# Side-chain swaps in a minibinder against shikimate kinase

The target was shikimate kinase from Leptospira biflexa serovar Patoc.

Target sequence: MMNIILIGARGAGKSKVSRSLSKQSEIPVVSTDSVAVYETGGIPIPKFVENNGWKAFRELEYSILQKLQNANGIILDCGGGILFDLDESGNEVLSERKLDLLRKIGRIVYLERGIEELVEKVKGDKTRPDLSKITTYRSILEKRLPVYQEAAHFKLNLTKLSKEEAAEKILDWIGIKSKSI

Starting binder: SDIFIERLLNMLKEGARQDPDDASVIILYFRVVRASIKTRLEGVDIDELDALVNRGIEKARRGEVTEESIEEFMKEMREIYERLAKEYEEMKRQ

In silico complex, binder last:
Amino acid sequence: MMNIILIGARGAGKSKVSRSLSKQSEIPVVSTDSVAVYETGGIPIPKFVENNGWKAFRELEYSILQKLQNANGIILDCGGGILFDLDESGNEVLSERKLDLLRKIGRIVYLERGIEELVEKVKGDKTRPDLSKITTYRSILEKRLPVYQEAAHFKLNLTKLSKEEAAEKILDWIGIKSKSI
Amino acid sequence: SDIFIERLLNMLKEGARQDPDDASVIILYFRVVRASIKTRLEGVDIDELDALVNRGIEKARRGEVTEESIEEFMKEMREIYERLAKEYEEMKRQ
């Protein structure tokens, strides 16, 4: 009946929160990026984008949401770019069509971390830092984070919360009792 | 608790009922079932799951999915999930 939609930057902790949320509620998790990979026949997203471009990937995201618009009883773990499309110049802009679908599909939760915290997670997860990519990532986040905040029905900062505590707060907000025993 | 698998399979059944003639939608729901179980049972070998899902997808591509075939898929998937869930619990205890 009800869907829970998780948005936020890559590295914020959406996958860990979504799994904890699923364990506490027994609601299934669906990752839009995982579904996208399966839709392409198993092609990793970076290779798909290299071969087809970002605009094609944004169209794939849109088609997935269209097919899910009548789904019920899932947690949708959205890719970091889910709220965005590309304009004619290739710049990221808000995707009204995807935002409209997400709002029809369910209740949107923004899982927030600060920009510097997100940048540090990218540095720590790589075998070698690439300063130009880090600078680009910070610039992307500066444009994206305000959009996530405006789109969401509920915002939750993860900096001082465990994934279990975050999941509990989401369930409390929605009005679903946690299954802790 | 089997609430997870029953909710997931009911989502598939209801989705197939709502869009019975659109193979691309039915295929997506099969893929959602696979992806959700893989996430739930992280680390478990899912080759058996993949084989069943792929057969469902191929039936959908040929226009051969019916309410009866969905019910058969759900029954088989429930059996596979129960075995994989037991394997998952054994892995967590090691």

All structures and all shifts in binding described here were computed, and none was checked by experiment.

## Step 1: Thr39→Trp

Swapping Thr39→Trp in the binder's second helix left predicted affinity about level. Threonine lay against target Arg19, and the larger indole also reached target Val29. Elsewhere, binder Tyr29 met target Leu68 and binder Glu42 formed a salt bridge with target Arg19. These additions brought no clear benefit, so the starting design remained the template, the best design so far.

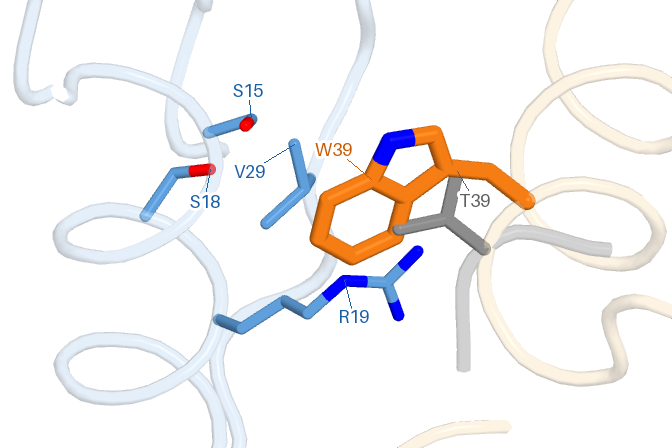
Thr39→Trp beside target Ser15, Ser18, Arg19 and Val29, with the old side chain gray, the new one orange and target residues blue. Only one of the repeated predictions is pictured each time, with dashes for its possible hydrogen bonds; the text follows the consensus of the predictions, so the two can differ.

## Step 2: Thr39→His

With Thr39→His, predicted affinity rose. Histidine brought the same new contacts as tryptophan, plus a backbone hydrogen bond with target Arg19. A compact, polar ring may suit this spot better than a bulky indole. His39 entered the template.

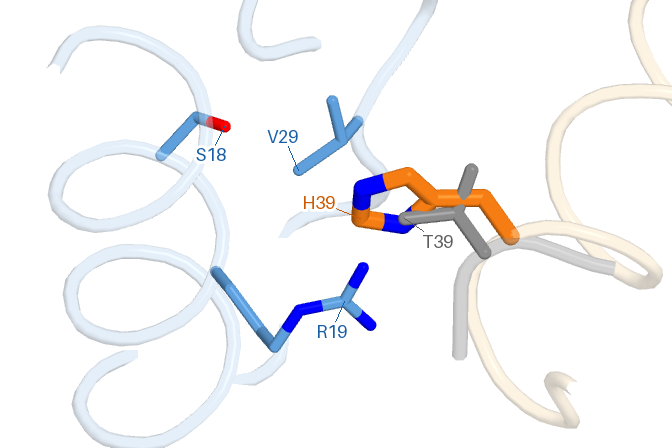
Thr39→His with target Ser18, Arg19 and Val29.

## Step 3: Arg40→Tyr

Predicted affinity held steady after Arg40→Tyr. This second-helix position gave up its salt bridge to target Glu26, while tyrosine rested against target Ser22 and Lys23 and made a backbone hydrogen bond with the latter. The gains and losses may have cancelled, and the template kept arginine.

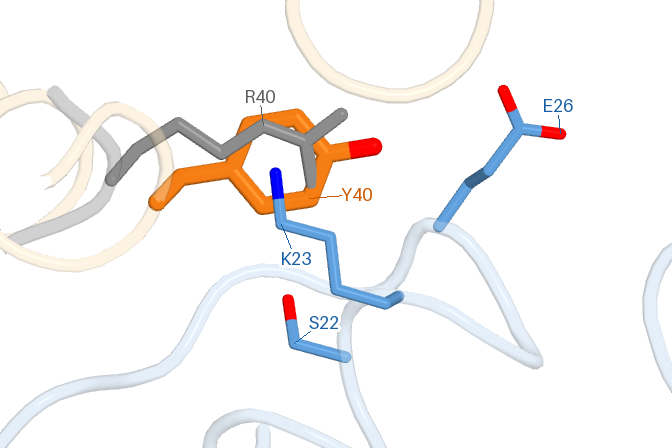
Arg40→Tyr near target Ser22, Lys23 and Glu26.

## Step 4: Leu8→Phe/Gln18→Tyr

The first-helix pair Leu8→Phe/Gln18→Tyr made predicted affinity fall sharply. Phenylalanine kept leucine's contact with target Pro28 and added Val30, but tyrosine lost glutamine's hydrogen bond to target Asn70 and found no stable partner. Binder His39 also lost its backbone bond with target Arg19. Crowding at position 8 or the missing polar contacts could have been responsible. Neither swap was kept.

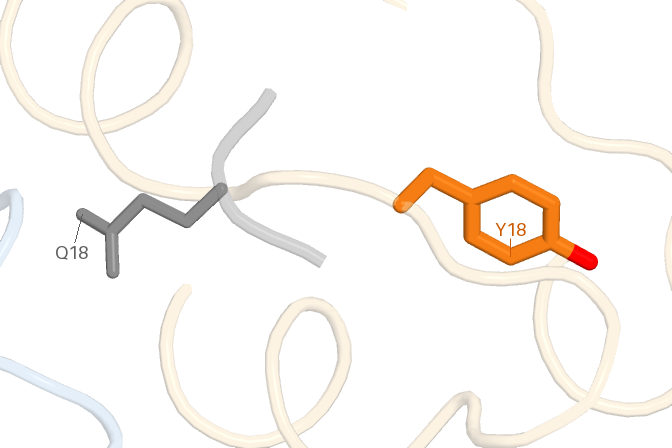
Gln18→Tyr, with the old binder overlaid on the new pose and no target residue near enough to draw.

## Step 5: Glu42→Gly

Glu42→Gly, in a binder loop, lowered predicted affinity. Glutamate had paired with the positive charge of target Arg19, whereas glycine made no lasting contact. Losing the salt bridge was the likely cost, perhaps along with a floppier loop. Glu42 stayed.

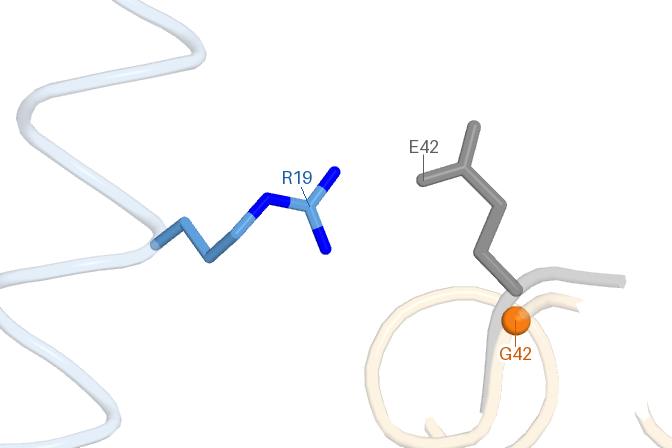
Glu42→Gly next to target Arg19.

## Step 6: Arg34→Leu

After Arg34→Leu in the second helix, predicted affinity was essentially unchanged. Both side chains leaned on target Tyr38, suggesting that this contact did not need a positive charge. The template was left alone.

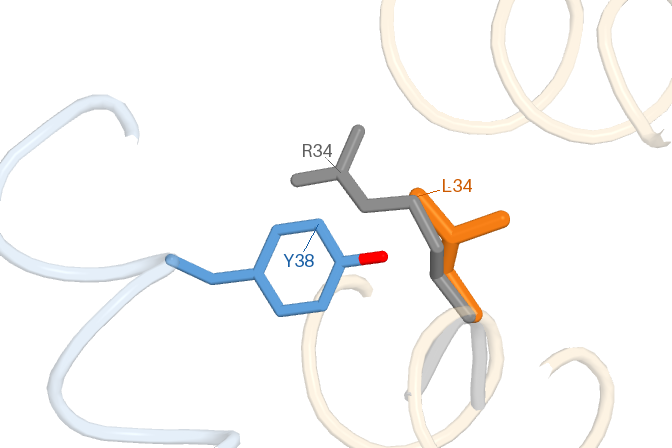
Arg34→Leu beside target Tyr38.

## Step 7: Arg34→Ala/Tyr88→Glu

Combining Arg34→Ala/Tyr88→Glu made little difference to predicted affinity. Even alanine still touched target Tyr38, and binder position 88, in the fourth helix, had no persistent target contact before or after. A long side chain seemed unnecessary at position 34, but neither swap was adopted.

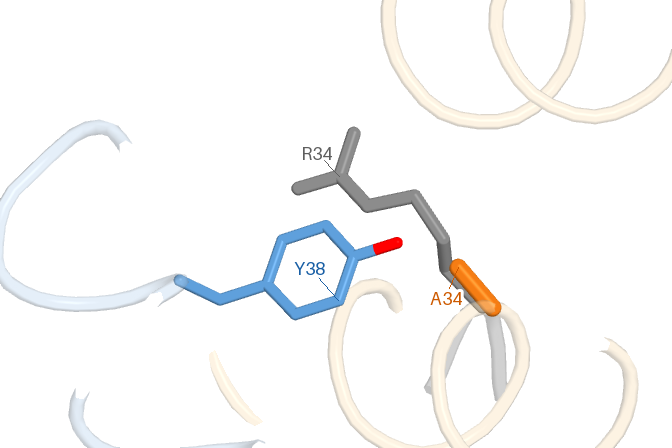
Arg34→Ala beside target Tyr38.

## Step 8: Phe4→His/Arg31→Ile

Predicted affinity fell with Phe4→His/Arg31→Ile. In the first helix, histidine preserved phenylalanine's contact with target Pro28. In the second, isoleucine still touched target Tyr38 and Glu39 and added Val35, but the salt bridge to Glu39 vanished. Leaving that carboxylate without its polar partner may have hurt, as may setting a more polar ring against proline. The pair was dropped.

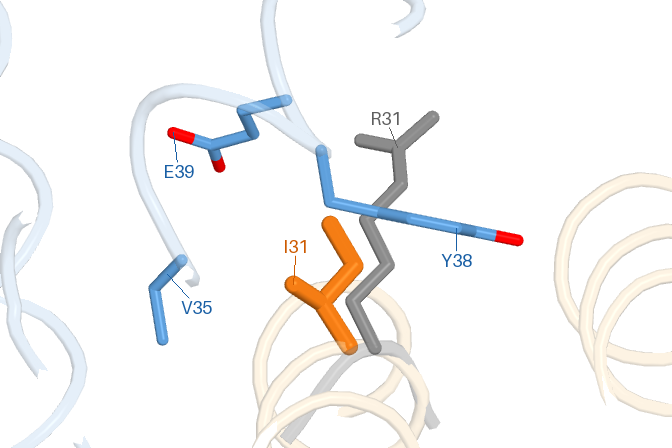
Arg31→Ile among target Val35, Tyr38 and Glu39.

## Step 9: Met11→Leu/Arg40→Tyr

Together, Met11→Leu/Arg40→Tyr raised predicted affinity. Methionine in the first helix had only grazed target Asn72 and Ile74, whereas leucine settled against Pro28 and Ile74. Tyrosine again traded the salt bridge with target Glu26 for contacts with Ser22 and Lys23, and binder His39 reached target Ser15.

The tyrosine swap alone had been neutral on this same template, so the gain appeared to require leucine, either by itself or in concert with tyrosine. Its branched side chain plausibly fitted the nonpolar patch better. Both swaps were carried forward.

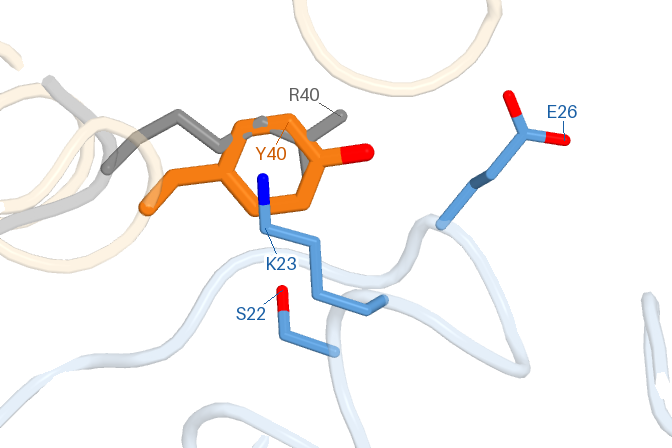
Arg40→Tyr with target Ser22, Lys23 and Glu26.

## Step 10: Leu8→Phe/Arg34→Glu

Leu8→Phe/Arg34→Glu produced a steep fall in predicted affinity. Phenylalanine stayed on target Pro28, but glutamate lost the contact with target Tyr38, and binder Arg31 lost its salt bridge to target Glu39. A new negative charge near that acidic residue may have been unfavorable. Phe8 had also featured in the large fall of step 4, which cast suspicion on its bulk without isolating it. The template did not change.

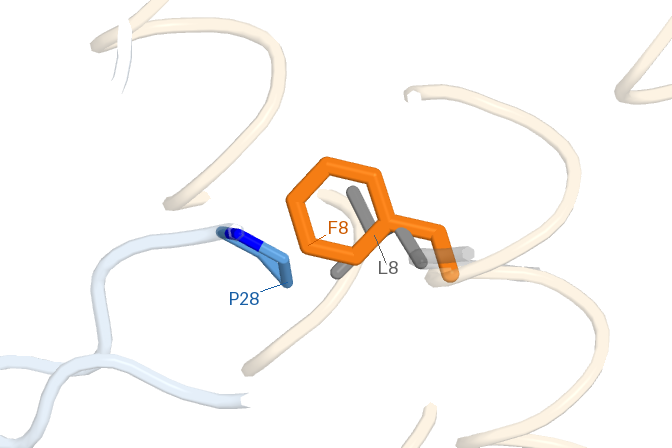
Leu8→Phe against target Pro28.

## Step 11: Arg7→Asn/Tyr40→Arg

When Arg7→Asn/Tyr40→Arg was applied, predicted affinity fell. Arg7, in the binder's first helix, had touched target Met1 and Pro28 and hydrogen-bonded to the backbone of Ser25 and Glu26. Asparagine retained only the Glu26 bond. Arginine at position 40 recovered its salt bridge to target Glu26 but surrendered Ser22 and Lys23, while neighboring binder His39 lost its contact with target Ser15 and a bond to the Arg19 backbone. This step could not separate the two effects, and both swaps were discarded.

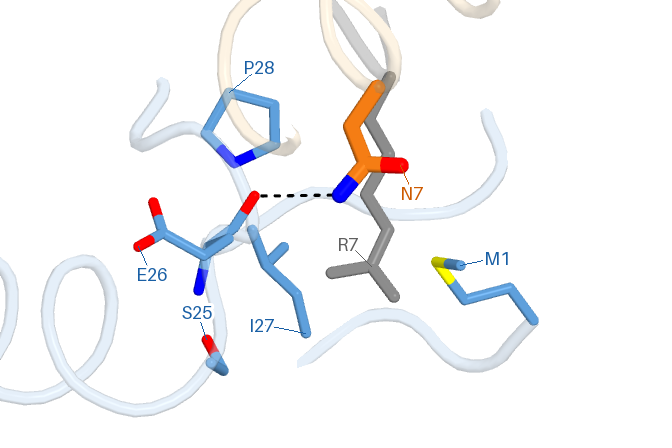
Arg7→Asn near target Met1, Ser25, Glu26, Ile27 and Pro28.

## Step 12: Arg31→Asn

The single swap Arg31→Asn lifted predicted affinity. Asparagine stayed against target Tyr38, though without arginine's bond to its backbone, and replaced the salt bridge to target Glu39 with a hydrogen bond. Binder Leu28 also regained contact with that glutamate. A short, polar side chain may have satisfied the carboxylate while leaving room for nearby packing. Asn31 joined the template.

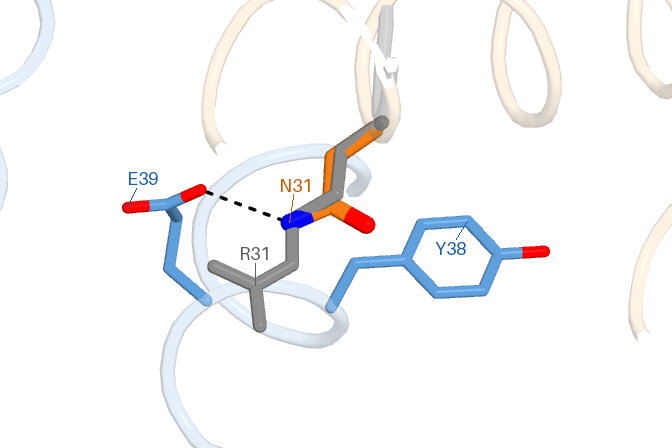
Arg31→Asn with target Tyr38 and Glu39.

## Step 13: Arg7→Gly

Arg7→Gly scarcely moved predicted affinity. All of arginine's contacts with target Met1, Ser25, Glu26 and Pro28 disappeared, so the contacts did not explain the result. This tolerance suggested that the fall in step 11 owed more to removing binder Tyr40. The template retained Arg7.

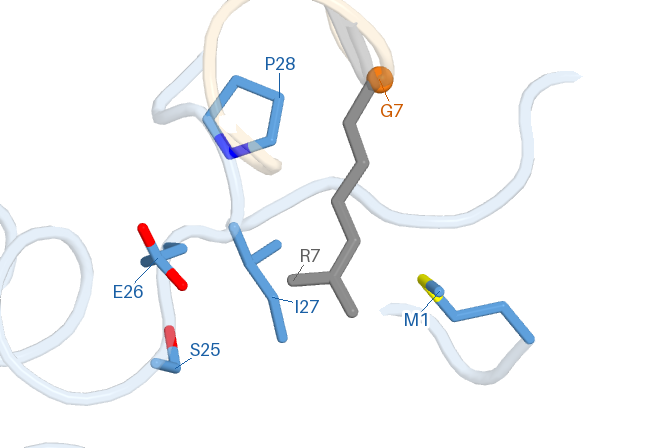
Arg7→Gly near target Met1, Ser25, Glu26, Ile27 and Pro28.

## Step 14: Leu52→Ser

Predicted affinity stayed much the same with Leu52→Ser. Neither residue at this third-helix position engaged the target consistently, and the swap was set aside.

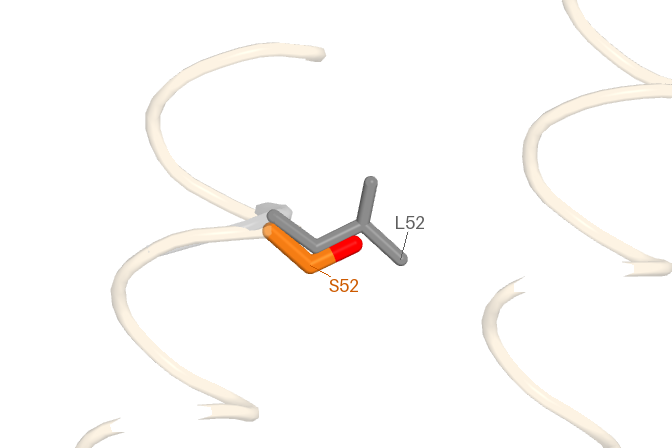
Leu52→Ser, with no target residue close enough to show.

## Step 15: Leu8→Ile

Leu8→Ile had no clear effect on predicted affinity. Isoleucine, the same size as leucine, maintained the contact with target Pro28. That fitted the idea that this site accepts a medium aliphatic side chain more readily than an aromatic ring. Leucine was retained.

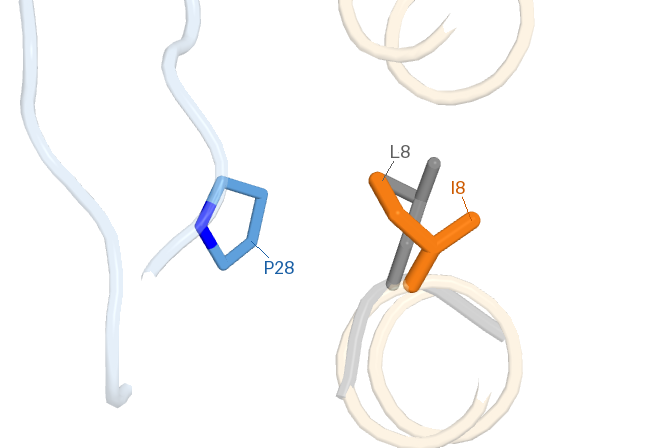
Leu8→Ile against target Pro28.

## Step 16: Val32→Met/Glu42→Asp

Following Val32→Met/Glu42→Asp, predicted affinity roughly matched the template's. Methionine in the second helix covered target Val30 as valine had, and aspartate preserved the salt bridge with target Arg19. Each swap conserved the local chemistry, which probably explained the tolerance. Neither was taken up.

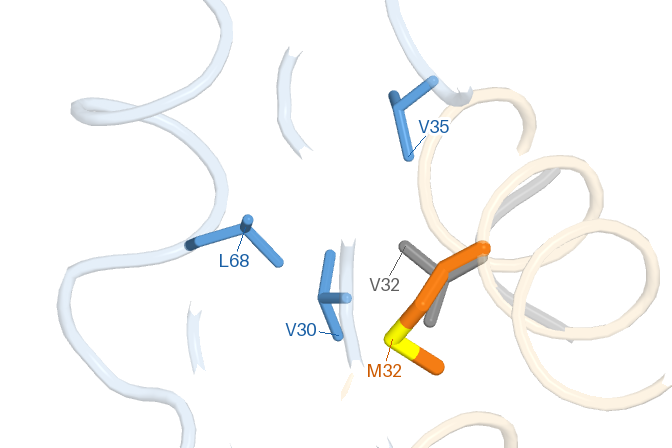
Val32→Met among target Val30, Val35 and Leu68.

## Step 17: Ser1→Met

At the binder's amino terminus, Ser1→Met left predicted affinity about where it was. Neither side chain held a contact with the target, and the template stood.

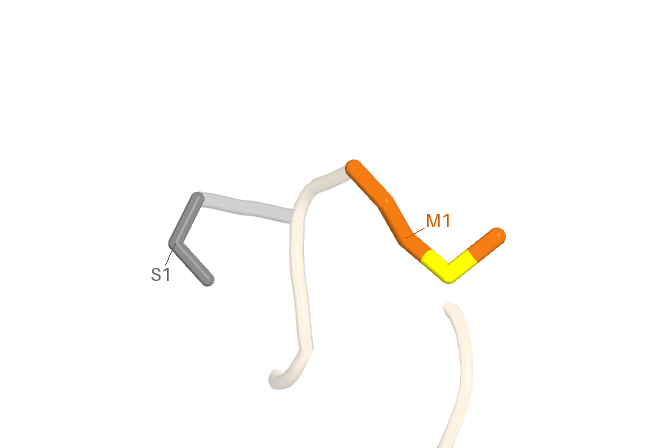
Ser1→Met, with the old binder overlaid on the new pose and no target residue within drawing range.

## The resulting design

The best design was the template from step 12, carrying Met11→Leu/Arg31→Asn/Thr39→His/Arg40→Tyr. Its predicted affinity was far above that of the start, and its interface was modelled with confidence.

Final binder: SDIFIERLLNLLKEGARQDPDDASVIILYFNVVRASIKHYLEGVDIDELDALVNRGIEKARRGEVTEESIEEFMKEMREIYERLAKEYEEMKRQ

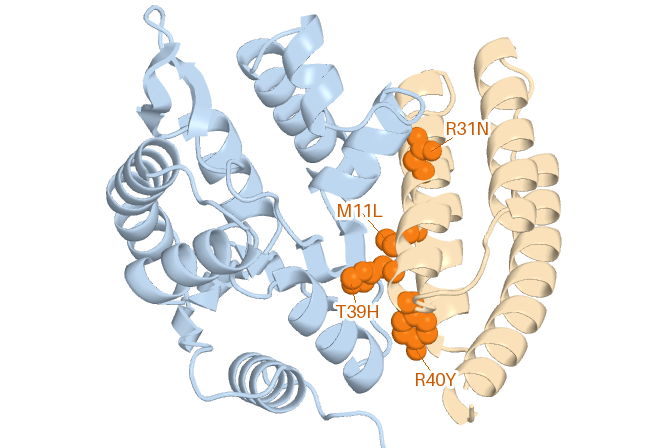
The whole final complex, with the target pale blue, the binder pale orange and side chains that differ from the start as orange spheres.

## What this target wants from a binder

The predictions favored a nonpolar center built from the binder's first two helices. Binder Phe4, Leu8 and Leu11 gathered around target Pro28, with Leu11 also reaching target Ile74. Binder Leu28, Tyr29 and Val32 covered the patch containing target Val30, Val35, Ile64 and Leu68. Medium aliphatic side chains appeared to suit positions 8 and 11.

Around that center, the models preferred specific polar partners: histidine at binder position 39 for target Ser15, Ser18 and Arg19, an acid at 42 for target Arg19, and asparagine at 31 for target Glu39. Tyrosine at 40, against target Ser22 and Lys23, was favored in the company of binder Leu11.

Binder positions 1, 7 and 52 tolerated the single swaps tried, and position 34 accepted leucine or alanine. The predictions argued against removing the acid at 42. With less certainty, because these swaps came only in pairs, they also disfavored phenylalanine at 8, tyrosine at 18, glutamate at 34, histidine at 4 and isoleucine at 31.